Client: The target is a Roadblock/LAMTOR2 domain-containing protein from Candidatus Lokiarchaeota: MSEEQLNFILKTLMNEVDGIQSVALVSREGLIVNSILEEDVSPMHIAAMSAIILSTCERVLLEFKKGELDVCIIQGTEGKFICMECGEDFILVCVLQEDARMDICFTKMRSTVVKVVELTEN

The starting nanobody is: QVQLQESGGGLVQAGGSLRLSCAVSGIIFSDYDMYWYRQAPGKQRELVAIITTNGNTFYADSAKGRFTISRDNTKNTVYLQMDNLKPEDTAVYYCNALLDTDNYWGQGTQVTVSS

This is the structural model for those sequences.
Amino acid sequence: MSEEQLNFILKTLMNEVDGIQSVALVSREGLIVNSILEEDVSPMHIAAMSAIILSTCERVLLEFKKGELDVCIIQGTEGKFICMECGEDFILVCVLQEDARMDICFTKMRSTVVKVVELTEN
Amino acid sequence: QVQLQESGGGLVQAGGSLRLSCAVSGIIFSDYDMYWYRQAPGKQRELVAIITTNGNTFYADSAKGRFTISRDNTKNTVYLQMDNLKPEDTAVYYCNALLDTDNYWGQGTQVTVSS
Repeated sequence: MSEEQLNFILKTLMNEVDGIQSVALVSREGLIVNSILEEDVSPMHIAAMSAIILSTCERVLLEFKKGELDVCIIQGTEGKFICMECGEDFILVCVLQEDARMDICFTKMRSTVVKVVELTEN
Repeated sequence: QVQLQESGGGLVQAGGSLRLSCAVSGIIFSDYDMYWYRQAPGKQRELVAIITTNGNTFYADSAKGRFTISRDNTKNTVYLQMDNLKPEDTAVYYCNALLDTDNYWGQGTQVTVSS
């Protein structure tokens, strides 16, 4: 897996969506794979928390028979935290300021997942 | 039916230039981000350049300063101008269009750079 190519893909996402403050690609085990983080964001914490959030969201969908996970969104009063499943092994994570355009963010995150999956699955 | 047709590949001496074109039909071209990838024999396909719907461009480190991606929405065409070519640029170059999860690939065009 090319670290340079992953960083290129993540940097493009960050530059194309106004309001993204941090981007991370995380393993389902909660380990950082690649990231572009604000100074005060712990790579270990965002990775561990994202894995827990994703697994919990998957469990909820299973319990209520609502299918496979697509996206997890946490809306706070000062920003948003979004996780998307990224192939079988990874999680794409974005931390957003409160006024970010969610429709643009989802479109670009889904495109980013396509590009990361292409890179990581061959 | 969506079609991406690359052209402009060929044999060129090191230090030379080539311009690749990719003509696109079957989609609303202006809605898609456009990409150039390349794949050398025995290597993984790699992303070379991006041009977004807004005209923003991004380049791999190996391409910066030598390659220029551009698009002409009136001709539904994306270009890759490749200058100061090196033998390590030898690869099949692929055009790719992506909107959300709508993901289309061309068949590729061979670029061979001789020393």

How does it sit?

Consultant: Mostly against helices. With each chain numbered sequentially, the binder's CDR2 and nearby framework cover the target's Phe8, Thr12 and Glu16. CDR3 runs along the target's Arg110, Ser111, Val114, Lys115 and Glu118, while CDR1's Asp33 forms a salt bridge with target Lys108. All structures and binding effects here are computed, and none is measured.

Client: What does N56K+F58I+N103Y do?

Consultant: The binder's Asn56 hydrogen-bonds to target Glu16, Phe58 lies against Phe8, Thr12, Asn15 and Glu16, and Asn103 touches Val114 and hydrogen-bonds to Glu118. Predicted affinity decreases sharply. No reliable binding mode emerges, and the three mutations' effects cannot be separated.

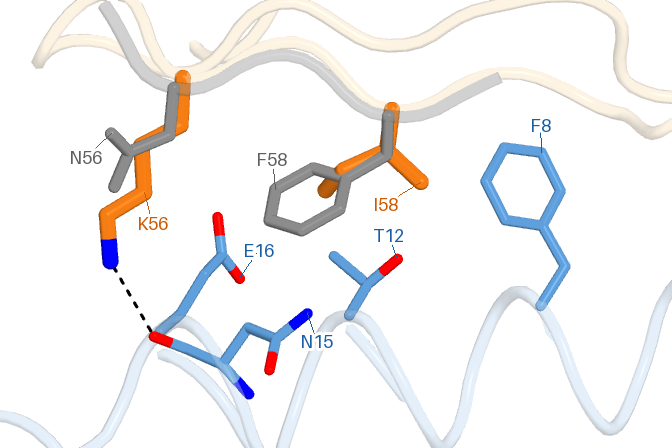
F58I and N56K near target Phe8, Thr12, Asn15 and Glu16, with old side chains gray, new ones orange and target residues blue. In every panel, a dashed line is a polar contact in that particular model; some don't hold up in repeat predictions, and the text doesn't count them.

Client: And F58K alone, on the starting design?

Consultant: It replaces the ring covering that same target patch, and is inferior by the score. Lysine still reaches Phe8, Thr12 and Asn15 but not Glu16, despite the opposite charge, and binder Ala60 loses Phe8. A flexible chain probably covers this surface less well than a flat ring.

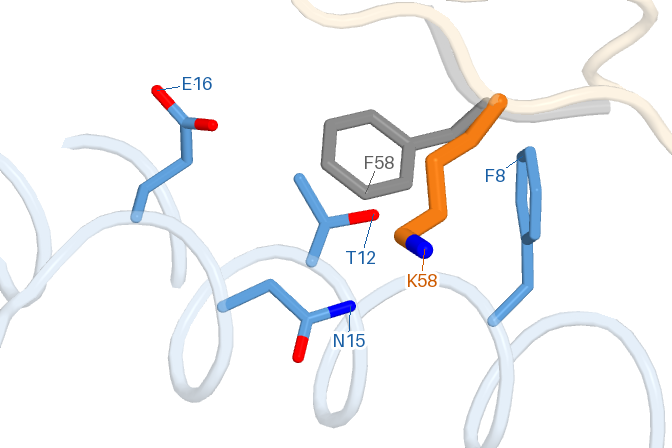
F58K beside target Phe8, Thr12, Asn15 and Glu16.

Client: What about L99T in CDR3?

Consultant: Leu99 only grazes the target's Thr107 and Ser111. The mutation is predicted to be very harmful. Threonine makes no lasting contact, and its binder neighbors suffer: Leu98 loses Lys115, Asp100 its hydrogen bond to Ser111, and Asn103 its contact with Val114. A bulky residue here may help hold the loop in shape.

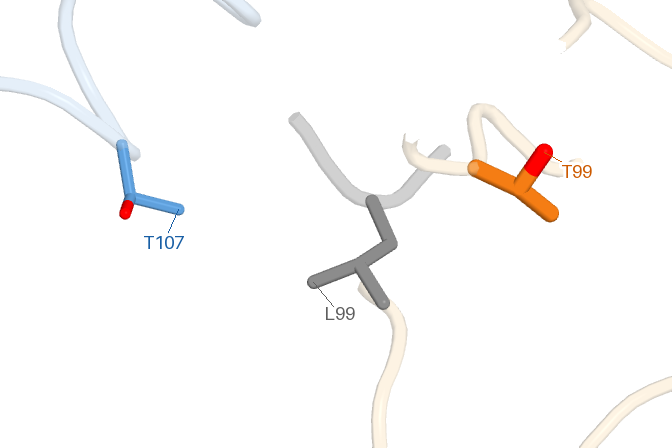
L99T near target Thr107.

Client: How does D33N+F58A+L98F fare?

Consultant: It alters the binder's salt bridge to Lys108, the ring over Phe8 and Thr12, and the leucine resting on target Ser111, Val114 and Lys115. The calculation strongly disfavors it and finds no dependable pose. Losing a charge and a ring while enlarging a packed side chain could all contribute.

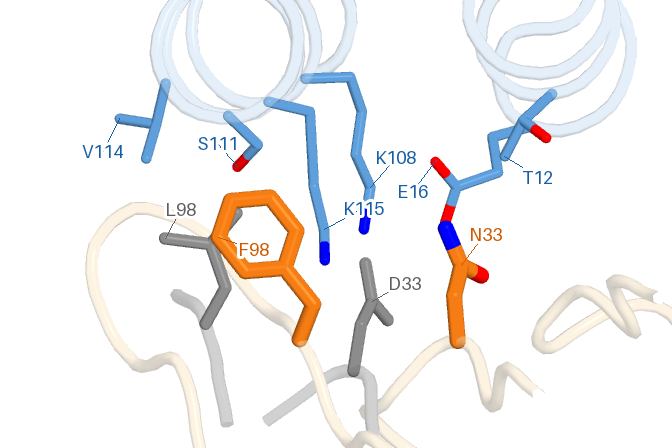
L98F and D33N with target Thr12, Glu16, Lys108, Ser111, Val114 and Lys115.

Client: And F58K+Y59R+L98F?

Consultant: The binder's Phe58 and Leu98 make the contacts just described, while Tyr59 merely brushes target Phe8. This design is expected to reduce affinity greatly, and its placement is uncertain. F58K alone is less damaging, so the other mutations appear to add to the cost, in unknown shares.

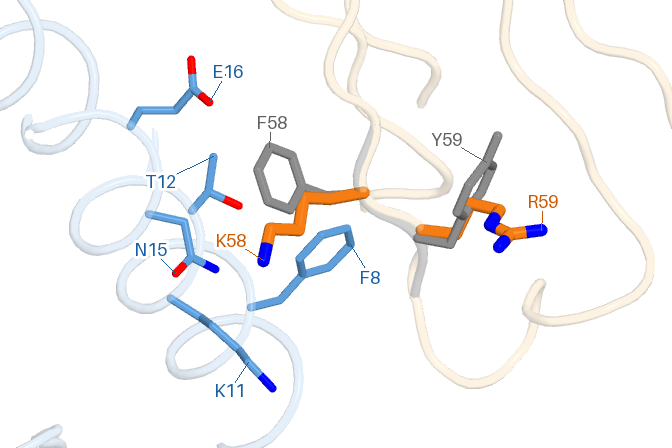
F58K and Y59R, laid onto the earlier design's pose, with target Phe8, Lys11, Thr12, Asn15 and Glu16.

Client: What happens with T52I+Y59A+D100L?

Consultant: Binder Thr52 hydrogen-bonds to target Glu16, Tyr59 skims Phe8, and Asp100 rests against Arg110 with a backbone hydrogen bond to Ser111. The result is far inferior by the score, with no trustworthy pose. Nonpolar side chains may suit those charged partners poorly, though no mutation is isolated.

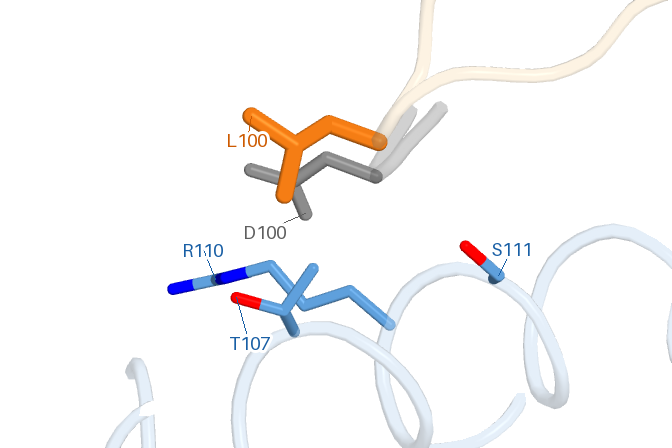
D100L beside target Thr107, Arg110 and Ser111.

Client: Suppose only Asp100 changes, as D100H?

Consultant: That swaps the acid beside the target's Arg110 and Ser111 for a ring. Predicted affinity decreases. Histidine only grazes Thr107, Ser111 and Val114, without the Arg110 contact or the hydrogen bond. A small, negative side chain probably fits better beside the arginine.

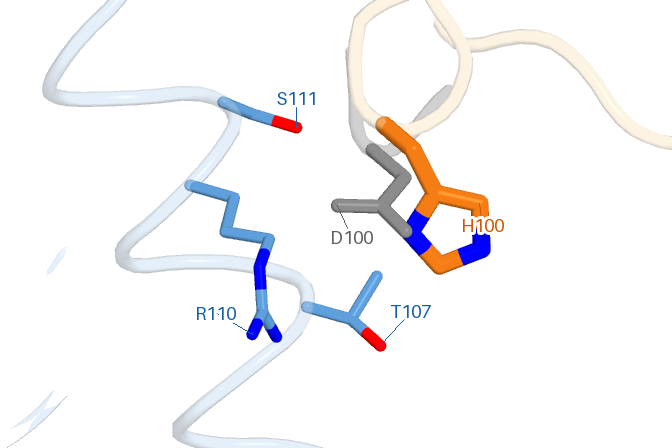
D100H beside target Thr107, Arg110 and Ser111.

Client: What about Y35W in CDR1?

Consultant: Tyr35 leans on the target's Lys115. Tryptophan there is disfavored by the calculation. It keeps that contact, while binder Ala60 loses target Phe8. The larger ring might shift the binder, but the contacts offer little explanation.

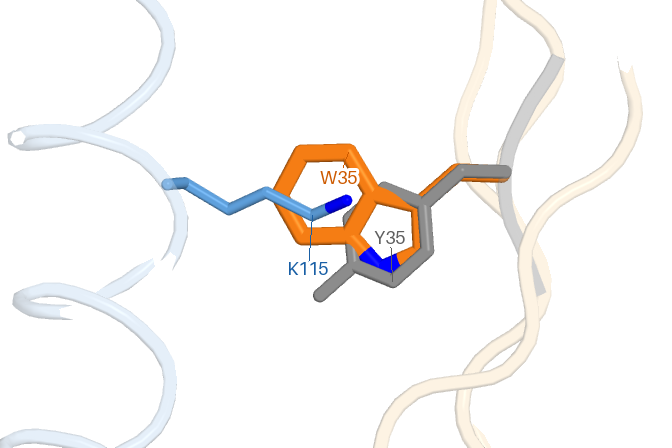
Y35W against target Lys115.

Client: And Y59R+N96D+D100E?

Consultant: On the binder, Tyr59 brushes target Phe8, Asn96 hydrogen-bonds to Lys115, and Asp100 meets Arg110 and Ser111. The combination is predicted to be harmful. Yet Asp96 forms a salt bridge with Lys115, Glu100 forms one with Arg110 and hydrogen-bonds to Thr107, and Arg59 still brushes Phe8. Elsewhere, binder Phe58 loses target Glu16, and Asp33 comes near that like charge. These shifts may outweigh the new salt bridges.

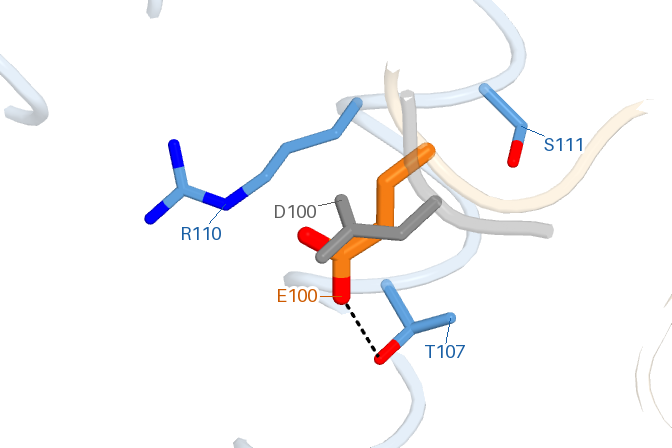
D100E with target Thr107, Arg110 and Ser111.

Client: What does L99Y do?

Consultant: It replaces the leucine at the edge of the target's Thr107 and Ser111. Predicted affinity increases, so this design becomes the baseline. Tyrosine settles against Thr107. Given the result with threonine, the position seems to reward a side chain large enough to reach the helix and perhaps brace the loop.

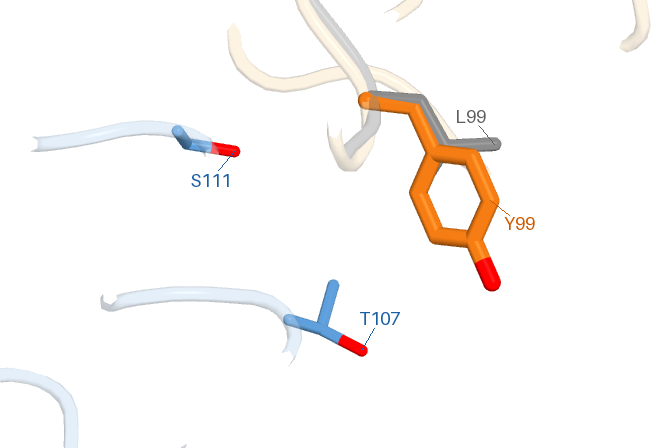
L99Y near target Thr107 and Ser111.

Client: With Tyr99 in place, what about D33T?

Consultant: In this baseline, binder Asp33 pairs with target Lys108 but also lies near the negative Glu16. The mutation is predicted to be harmless, with no real gain, and is not kept. Threonine gives up the salt bridge, removes the repulsion and hydrogen-bonds to Glu16, while binder Thr52 and Asn56 lose their bonds to it. Gains and losses apparently cancel.

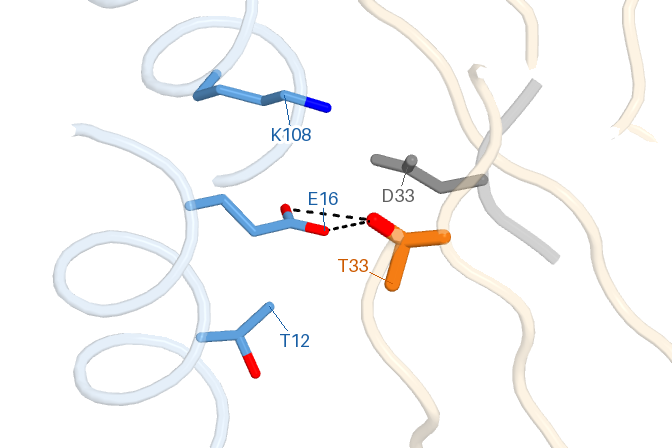
D33T with target Thr12, Glu16 and Lys108.

Client: How about Y35L+T52I+N96L?

Consultant: The binder's Tyr35 packs against target Lys115, Asn96 hydrogen-bonds to it, and Thr52 hydrogen-bonds to Glu16. A large drop in affinity is predicted. The binder adopts a different pose, with Leu96 against target Met44, and Leu35 and Ile52 just reaching Ala48 and Met49. Removing these polar groups together plausibly leaves the original site poorly matched.

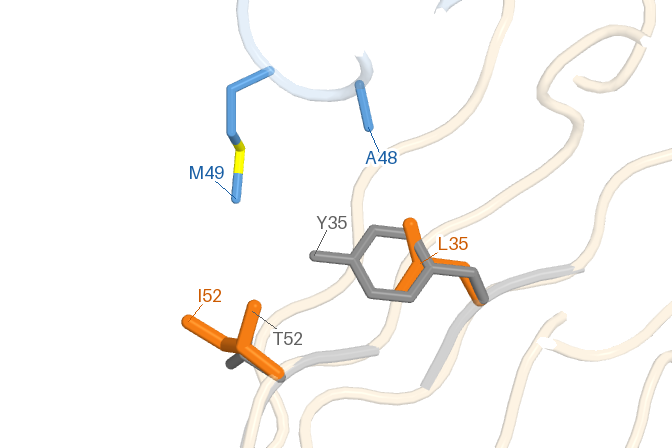
T52I and Y35L near target Ala48 and Met49, with the old binder laid onto the new pose.

Client: And D33L+Y59M+N103R?

Consultant: Binder Asp33 sits by target Lys108 and Glu16, Tyr59 skims Phe8, and Asn103 contacts Val114 and Glu118. This design is heavily disfavored by the calculation and has no convincing pose. Arginine could pair with Glu118 but could equally be repelled by Lys115, so the cause stays open.

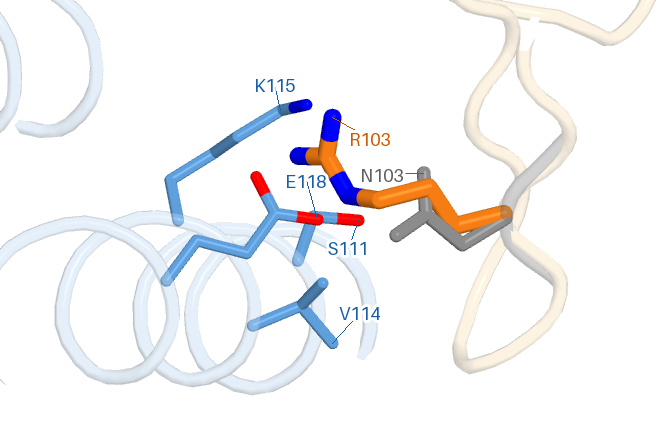
N103R, laid onto the earlier design's pose, with target Ser111, Val114, Lys115 and Glu118.

Client: What about N54P+G55D+N103E?

Consultant: In CDR2, Asn54 grazes target Glu16 and Gly55 has no lasting contact, while CDR3's Asn103 touches Val114 and hydrogen-bonds to Glu118. The design is superior by the score, and all three mutations join L99Y in the baseline. Glu103 forms a salt bridge with Lys115, despite lying near the negative Glu118. Pro54 and Asp55 stay off the target. The salt bridge is a plausible reason, but so is a change in CDR2's shape, and neither is tested alone.

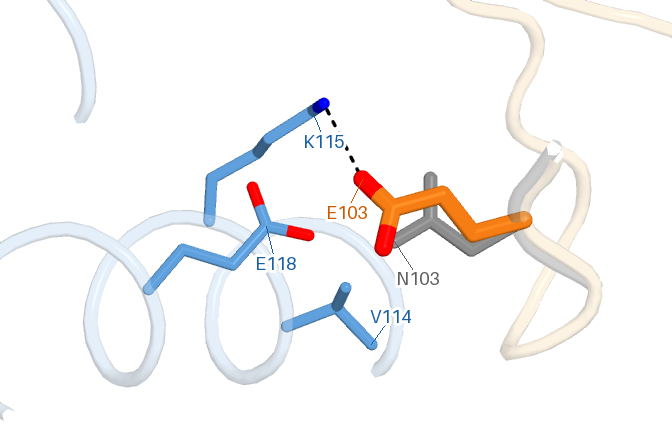
N103E with target Val114, Lys115 and Glu118.

Client: How does D100Q do on that baseline?

Consultant: Here binder Asp100 packs against the target's Thr107 and Arg110, forms a salt bridge with Arg110, and makes backbone hydrogen bonds with Ser111. The mutation is expected to reduce affinity. Glutamine keeps the packing and some bonding to Ser111 but loses the salt bridge, while binder Tyr99 loses Thr107 and Thr101 loses Arg110. The short, charged aspartate probably anchors this stretch of loop.

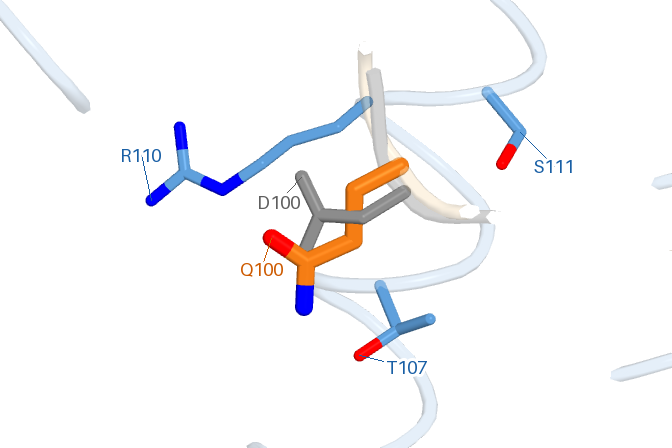
D100Q beside target Thr107, Arg110 and Ser111.

Client: And F58Y?

Consultant: Phe58 still covers the target's Phe8, Thr12, Asn15 and Glu16. Tyrosine is predicted to be helpful and is kept. It preserves all that packing and adds a hydrogen bond to Glu16. Unlike lysine, it retains the ring, and its hydroxyl likely suits the patch's polar edge.

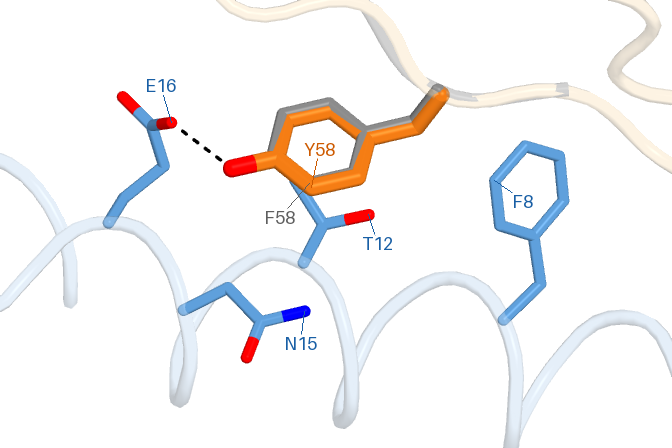
F58Y against target Phe8, Thr12, Asn15 and Glu16.

Client: Which design is best overall?

Consultant: The one carrying N54P+G55D+F58Y+L99Y+N103E. It is far superior to the start by the score, and its interface is modelled with confidence.

Its sequence is: QVQLQESGGGLVQAGGSLRLSCAVSGIIFSDYDMYWYRQAPGKQRELVAIITTPDNTYYADSAKGRFTISRDNTKNTVYLQMDNLKPEDTAVYYCNALYDTDEYWGQGTQVTVSS

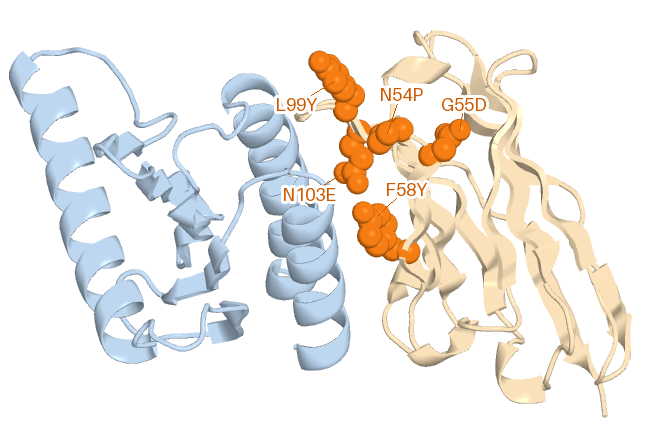
The final complex, with the target pale blue, the binder pale orange and side chains that differ from the start as orange spheres.

Client: So what does this target want from a binder?

Consultant: The predictions favor covering two helical patches. Around target Phe8 and Thr12, they favor nonpolar packing from binder Leu47, Ile50 and Ala60, plus a ring at 58, preferably tyrosine. Tyr58, Thr52 and Asn56 supply hydrogen bonds to target Glu16.

On the other patch, they favor a large residue such as tyrosine at binder position 99 against Thr107, and aspartate at 100 for Arg110 and Ser111. Target Lys115 is surrounded by binder Tyr35, Tyr37, Asn96, Leu98 and Glu103, though that glutamate's benefit is seen only alongside the CDR2 mutations. Position 33 accepts aspartate or threonine.

The predictions argue against lysine at 58, threonine at 99, tryptophan at 35, histidine or glutamine at 100, and replacing several polar contacts with nonpolar side chains at once. Extra salt bridges do not guarantee higher predicted affinity, so each mutation is best judged by what happens across the whole interface.